The target is a DUF1579 domain-containing protein from Planctomycetota, possibly a single domain of it.

Target sequence: MEVTPCLDCLSAPAGTWTGLRVNPVSGESFPMSVEIDDGGRQFIGTVQTDEITFWRFSGHVVDGADFTADERAEWESALGREVTADLLLIEFEPETKLEGHFIRGTFRACIEDDAMTGIQVDGEYQHEFSLLWQS

Starting nanobody, numbered sequentially like the target: QVQLVESGGGLVQAGGSLRLSCAASGSISNVIVSGWYRQAPGKQRELVAAIFLNGRTIYADSVKGRFTISRDNAKNTVYLQMNSLKPGDTAVYYCNLVIARGKELEDYWGQGTQVTVSS

The predicted pose of the binder on its target:
Amino acid sequence: MEVTPCLDCLSAPAGTWTGLRVNPVSGESFPMSVEIDDGGRQFIGTVQTDEITFWRFSGHVVDGADFTADERAEWESALGREVTADLLLIEFEPETKLEGHFIRGTFRACIEDDAMTGIQVDGEYQHEFSLLWQS
Amino acid sequence: QVQLVESGGGLVQAGGSLRLSCAASGSISNVIVSGWYRQAPGKQRELVAAIFLNGRTIYADSVKGRFTISRDNAKNTVYLQMNSLKPGDTAVYYCNLVIARGKELEDYWGQGTQVTVSS
Repeated sequence: MEVTPCLDCLSAPAGTWTGLRVNPVSGESFPMSVEIDDGGRQFIGTVQTDEITFWRFSGHVVDGADFTADERAEWESALGREVTADLLLIEFEPETKLEGHFIRGTFRACIEDDAMTGIQVDGEYQHEFSLLWQS
Repeated sequence: QVQLVESGGGLVQAGGSLRLSCAASGSISNVIVSGWYRQAPGKQRELVAAIFLNGRTIYADSVKGRFTISRDNAKNTVYLQMNSLKPGDTAVYYCNLVIARGKELEDYWGQGTQVTVSS
């Protein structure tokens, strides 16, 4: 019995992405960063959502190849782009506040080249974010 | 360092059009958002339009449908097409770039270009 390596499995890289989170209605923006401690299909890290708010999160890779038509539409709407089979999708949730404001909701993003882009959804509340790899 | 140079401002009659350009030079990398702001005498600087690295755009309500922001990444240039200009659009227009460097964001601003809309 042998374990076959998964050569096509998508996994999130470890590292830090930095940029902005924006309220799409008001245009108000905040500094945001995401640090993934260790890469993989399951991962943990730290998210900063404004100058003073930092949380630990857990997340995972989402396999777009297995999407139903409804799931694909939901993700394409959230990301504002086409979702291809080789697009790295992630979903993560804040778990432990380190400092700052209370936050909640689900973060959905894609990682492509040096960019992590997506949305934070908490019921009717939604912010968009755009981050670039730093290290 | 990054330097921003605006151009394309001037005097125009109400109903006319102008296209502003913002050329960026220097160590251009990691641009998160590019934008245009304006400031009329005695007023605070306000956002006019912004374009993010993923192509998403936002506009002030007062300019929606009349102004269009765009960019040419190969030329490191951001544009603002201003149509159906009104006297209320008279202001100094400033270009802004927000760049990520490590865990920090850096704001860069141009010197501004005057737009004057006569009735």

All structures and effects described here are computed from models of the binding interface, and none is measured.

The first candidate carries R101→S + G102→N in the binder's CDR3. R101 only grazes target Q134, while the G102 backbone hydrogen-bonds to target T18 and Q134. Predicted binding is essentially unchanged, so the starting design remains the incumbent, the best design so far. N102 keeps the bond to Q134 but not to T18, binder K103 adds a backbone bond to Q134, and binder I32 reaches target L131. The loop seems to hold on through its main chain, which would leave some freedom in the side chains.

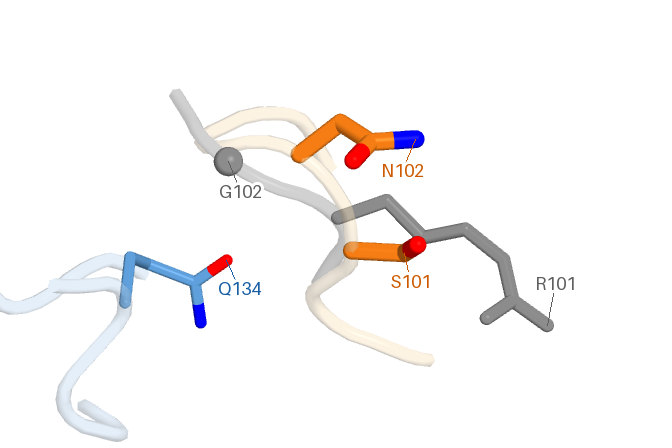
R101→S + G102→N beside target Q134, with old side chains in gray, new ones in orange and target residues in blue. The close-ups each come from a single predicted structure, whose polar contacts are dashed; the text goes by what most predictions agree on, which may be fewer bonds.

A100→N replaces a CDR3 alanine that rests against target T18. The candidate is much less likely to bind, by the model, and is dropped. No reliable pose emerges, so there are no new contacts to interpret. Asparagine may be too large or too polar for this spot.

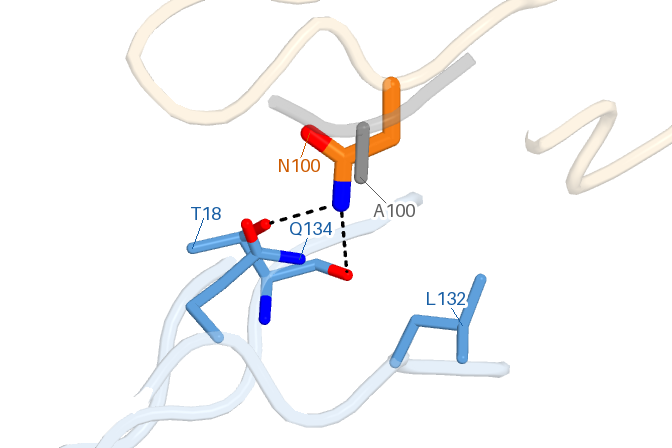
A100→N with target T18, L132 and Q134.

In F52→H + G102→N, the glycine bonded to target T18 and Q134 changes along with a CDR2 phenylalanine that lies on target V22. The pair is predicted to be tolerated, without displacing the incumbent. H52 still meets V22, suggesting that a smaller, more polar ring can serve. N102 again bonds only to Q134, joined by the backbones of binder A100 and K103.

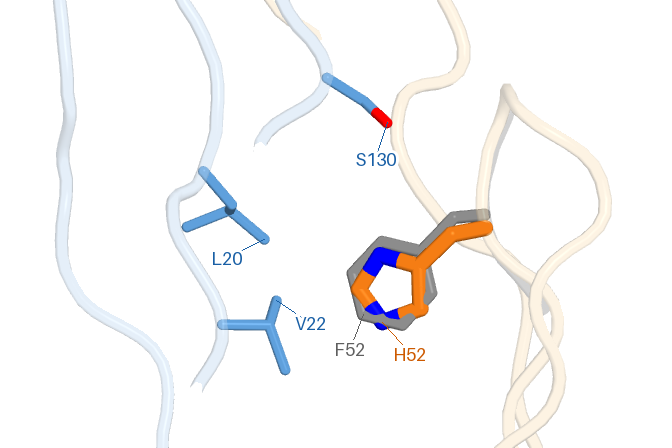
F52→H with target L20, V22 and S130.

F52→Y adds a hydroxyl to the same ring over target V22. The modelled interface improves, and this candidate becomes the incumbent. Y52 touches target L20 as well as V22. No hydrogen bond appears for the hydroxyl, so the benefit may come from covering more of this hydrophobic patch.

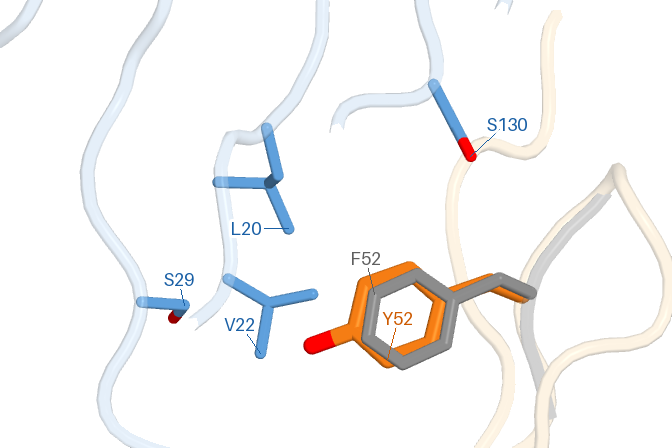
F52→Y with target L20, V22, S29 and S130.

G102→N + L105→Y combines the replacement at the backbone-bonded glycine with one at a CDR3 leucine that sits against target G19, L20 and P31. The candidate is predicted to bind far worse and is set aside. The model cannot place it with confidence. Because N102 is tolerated in two earlier combinations, suspicion falls on the bulky tyrosine, although it is not tested alone.

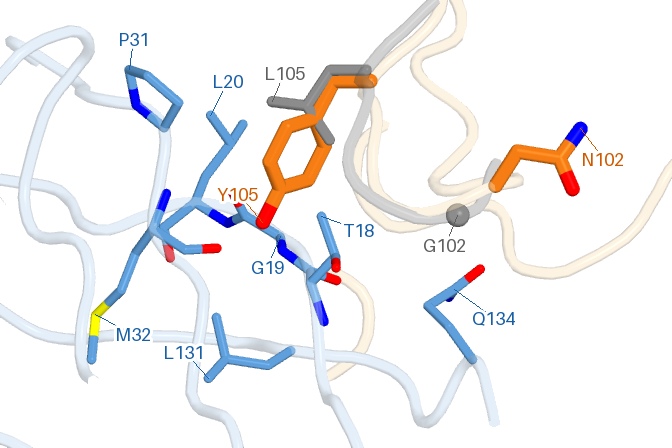
G102→N + L105→Y laid onto the incumbent's pose, with target T18, G19, L20, P31, M32, L131 and Q134.

L105→P changes only that leucine, which contacts target G19, L20 and P31. The replacement is predicted to be severely damaging, and L105 stays. Here too, no dependable pose is found. Proline has a shorter reach, lacks a backbone NH and restricts the main chain, so it could disturb both the packing and the shape of CDR3.

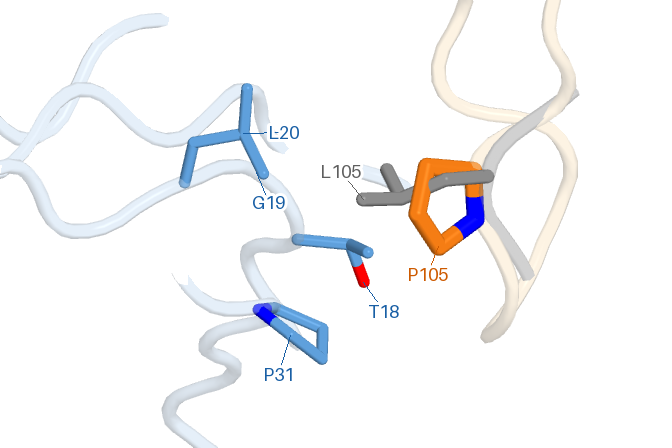
L105→P superimposed on the incumbent's pose, with target T18, G19, L20 and P31.

I58→F replaces a CDR2 isoleucine that touches target G27. The candidate is predicted to bind much better and takes over as the incumbent, with Y52 carried along. F58 extends across target S26 as well as G27, and binder R56 gains a hydrogen bond to the backbone of target A78. A flat ring plausibly suits the main chain left exposed by serine and glycine. Y52 loses its contact with L20, evidently at no overriding cost.

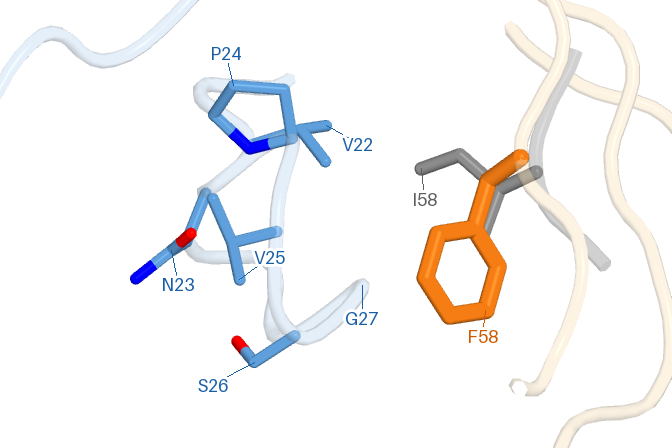
I58→F with target V22, N23, P24, V25, S26 and G27.

V33→K + K103→G alters two loops. In CDR1, V33 contacts target L20. In CDR3, K103 lies against target T16 and forms a salt bridge with target E35. Together the replacements are predicted to be advantageous, and both enter the incumbent. K33 still touches L20, presumably through the hydrocarbon part of its side chain. The salt bridge is gone, but the backbones of G103 and binder A100 now bond to target Q134. Binder I32 gains target L131 and binder V98 gains L20, while A100 and G102 let go of target T18 and L105 leaves L20. A more flexible CDR3 may settle better around Q134, but the gain cannot be assigned to either replacement.

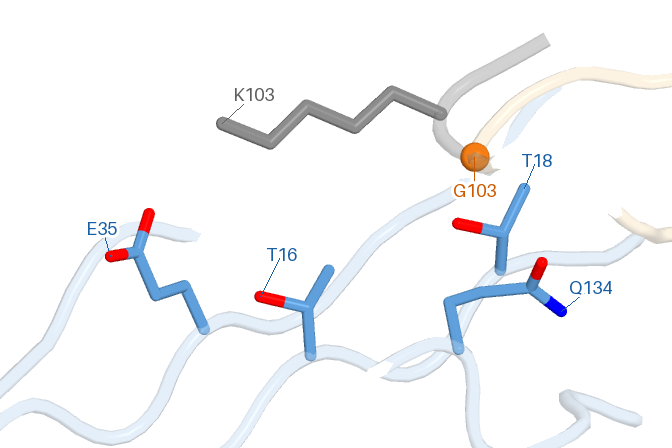
K103→G with target T16, T18, E35 and Q134.

L53→A shortens a CDR2 leucine that spans target S130 and L132. By the model, the candidate is less likely to bind, and the leucine is retained. A53 reaches only L132. Binder N54 gains a backbone bond to S130, and A100 and L105 recover their earlier packing, but the I32–L131, V98–L20 and A100–Q134 contacts (binder residue first) disappear. The longer side chain probably helps seat the binder on this strand.

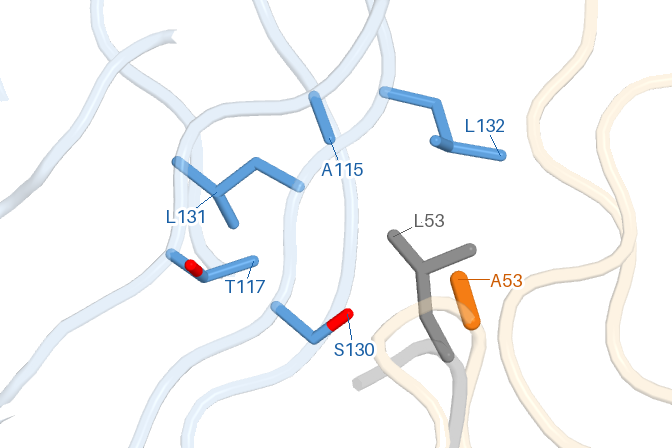
L53→A with target A115, T117, S130, L131 and L132.

K33→Y + V98→I changes a CDR1 and a CDR3 residue that both contact target L20. The modelled interface deteriorates sharply, and neither replacement is kept. Y33 stays on L20, whereas I98 hardly reaches it despite being larger than valine. Binder N30 loses target L132, I32 loses L131, and A100 loses its bond to Q134. Added bulk around L20 may push the binder out of position, though the two effects cannot be separated.

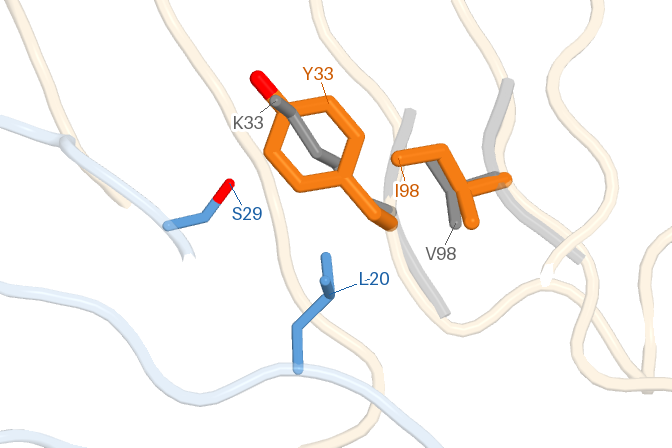
K33→Y + V98→I with target L20 and S29.

I32→S + F58→Y acts on separate parts of the interface. I32, in CDR1, bridges target G19 and L20 on one strand and S130, L131 and L132 on another, while F58 now covers target P24, S26 and G27. Much worse binding is predicted, so the incumbent stands. S32 retains only L20. Y58 hydrogen-bonds to the S26 backbone and still covers S26 and G27, but not P24. Binder L105 regains L20, and A100 loses its bond to Q134. Removing the isoleucine's broad hydrophobic contact is the likelier cause, but neither replacement is isolated.

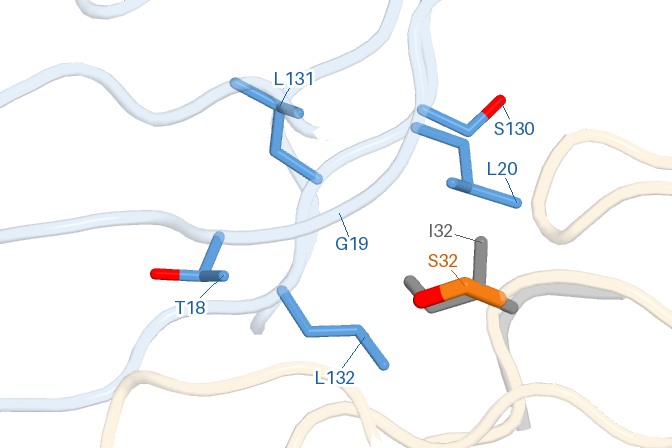
I32→S with target T18, G19, L20, S130, L131 and L132.

L105→Q puts an amide in place of the leucine, which in the incumbent rests on target T18, G19 and P31. This candidate is predicted to bind far worse and is not carried forward. Q105 contacts G19, L20 and P31 and hydrogen-bonds to the G19 backbone, while binder I32 loses target L131. The new bond may not repay the cost of removing water from a polar group. Taken with the tyrosine and proline candidates, this suggests a site that needs both leucine's shape and its nonpolar character.

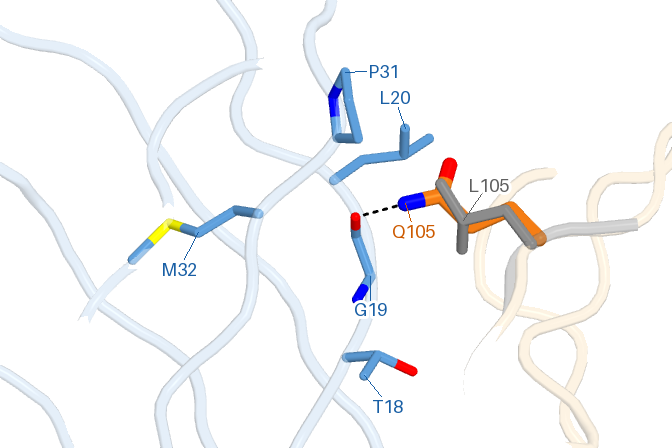
L105→Q with target T18, G19, L20, P31 and M32.

G102→D introduces a negative charge where the binder's backbone bonds to target Q134. The modelled interface neither improves nor deteriorates appreciably, and the incumbent keeps its glycine. D102 preserves the bond, as asparagine does earlier, consistent with a contact that makes no direct use of the side chain.

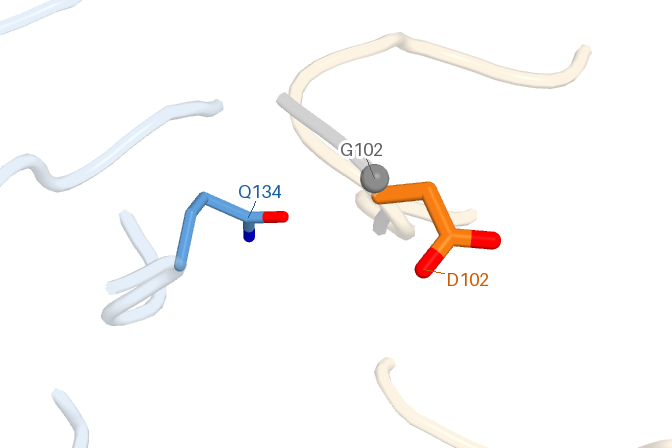
G102→D beside target Q134.

A100→P + G102→A replaces two CDR3 residues whose backbones bond to target Q134. The combination is predicted to be damaging and is discarded. P100 lies against target L132 and Q134 without the hydrogen bond, A102 makes no lasting contact, and binder G103 also loses its bond, although L105 regains target L20. Proline's rigidity and missing NH could explain this unravelling. However, alanine at 102 is not tested alone and may contribute.

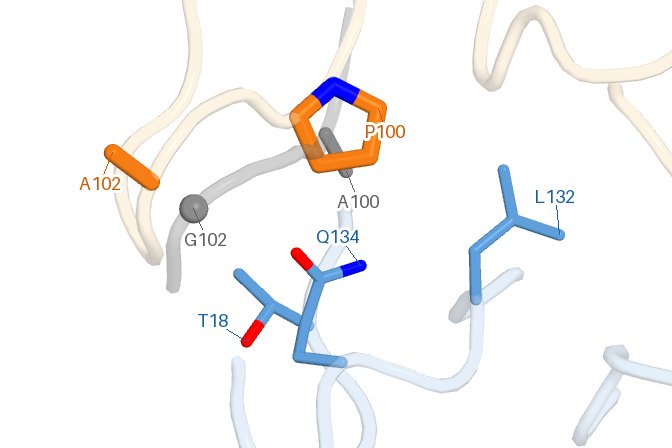
A100→P + G102→A with target T18, L132 and Q134.

S34→M enlarges a CDR1 residue that has no stable contact with the target. The replacement is predicted to be neutral and is not adopted. M34 also stays clear of the target, which probably explains the lack of effect. The only contact gained is between binder A100 and target T18.

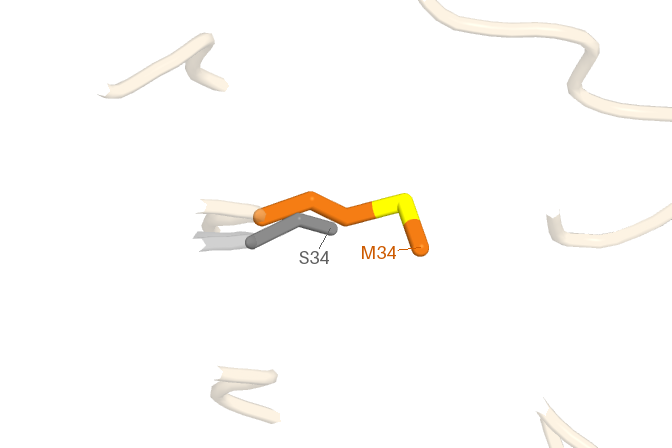
S34→M, with no target residue near enough to be drawn.

The best design overall carries V33→K + F52→Y + I58→F + K103→G. Its interface is modelled with confidence, and it is predicted to bind much better than the starting nanobody.

Final sequence: QVQLVESGGGLVQAGGSLRLSCAASGSISNVIKSGWYRQAPGKQRELVAAIYLNGRTFYADSVKGRFTISRDNAKNTVYLQMNSLKPGDTAVYYCNLVIARGGELEDYWGQGTQVTVSS

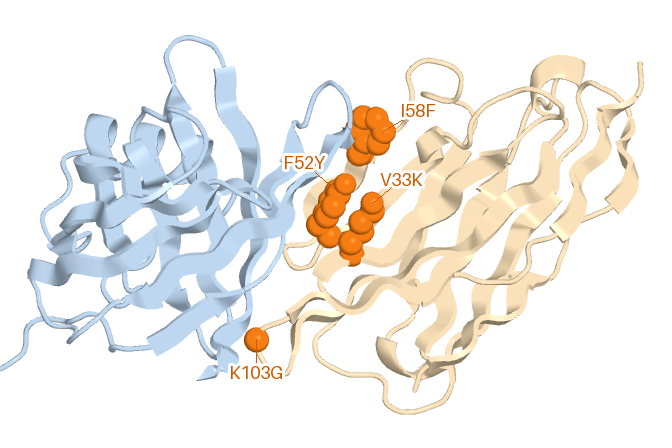
The final complex, with the target in pale blue, the binder in pale orange and side chains that differ from the start as orange spheres.

Against this target, the predictions favor well-fitted nonpolar contact with the strands bearing L20 and L132. In the binder, that means a branched hydrophobic residue at 32 to bridge them, leucine at 53 over target S130 and L132, and leucine at 105 beside target G19 and P31. Aromatic rings are favored in CDR2: tyrosine at 52 on target V22, and phenylalanine at 58 across target P24 to G27, the replacement with the largest predicted gain. Nearby, binder R56 forms a salt bridge with target E128 and bonds to the A78 and L79 backbone, though its importance is untested.

At target Q134, the predictions favor a CDR3 that offers backbone hydrogen bonds, with alanine at 100, glycine, aspartate or asparagine at 102, and glycine at 103 alongside lysine at 33. The salt bridge to target E35 appears dispensable in that pairing. The models disfavor asparagine at 100, shortening 53, and proline or glutamine at 105. On the weaker evidence of paired replacements, they also argue against serine at 32, proline at 100, tyrosine at 105 and extra bulk at 33 and 98. A new hydrogen bond does not reliably improve predicted binding when it comes at the expense of hydrophobic fit.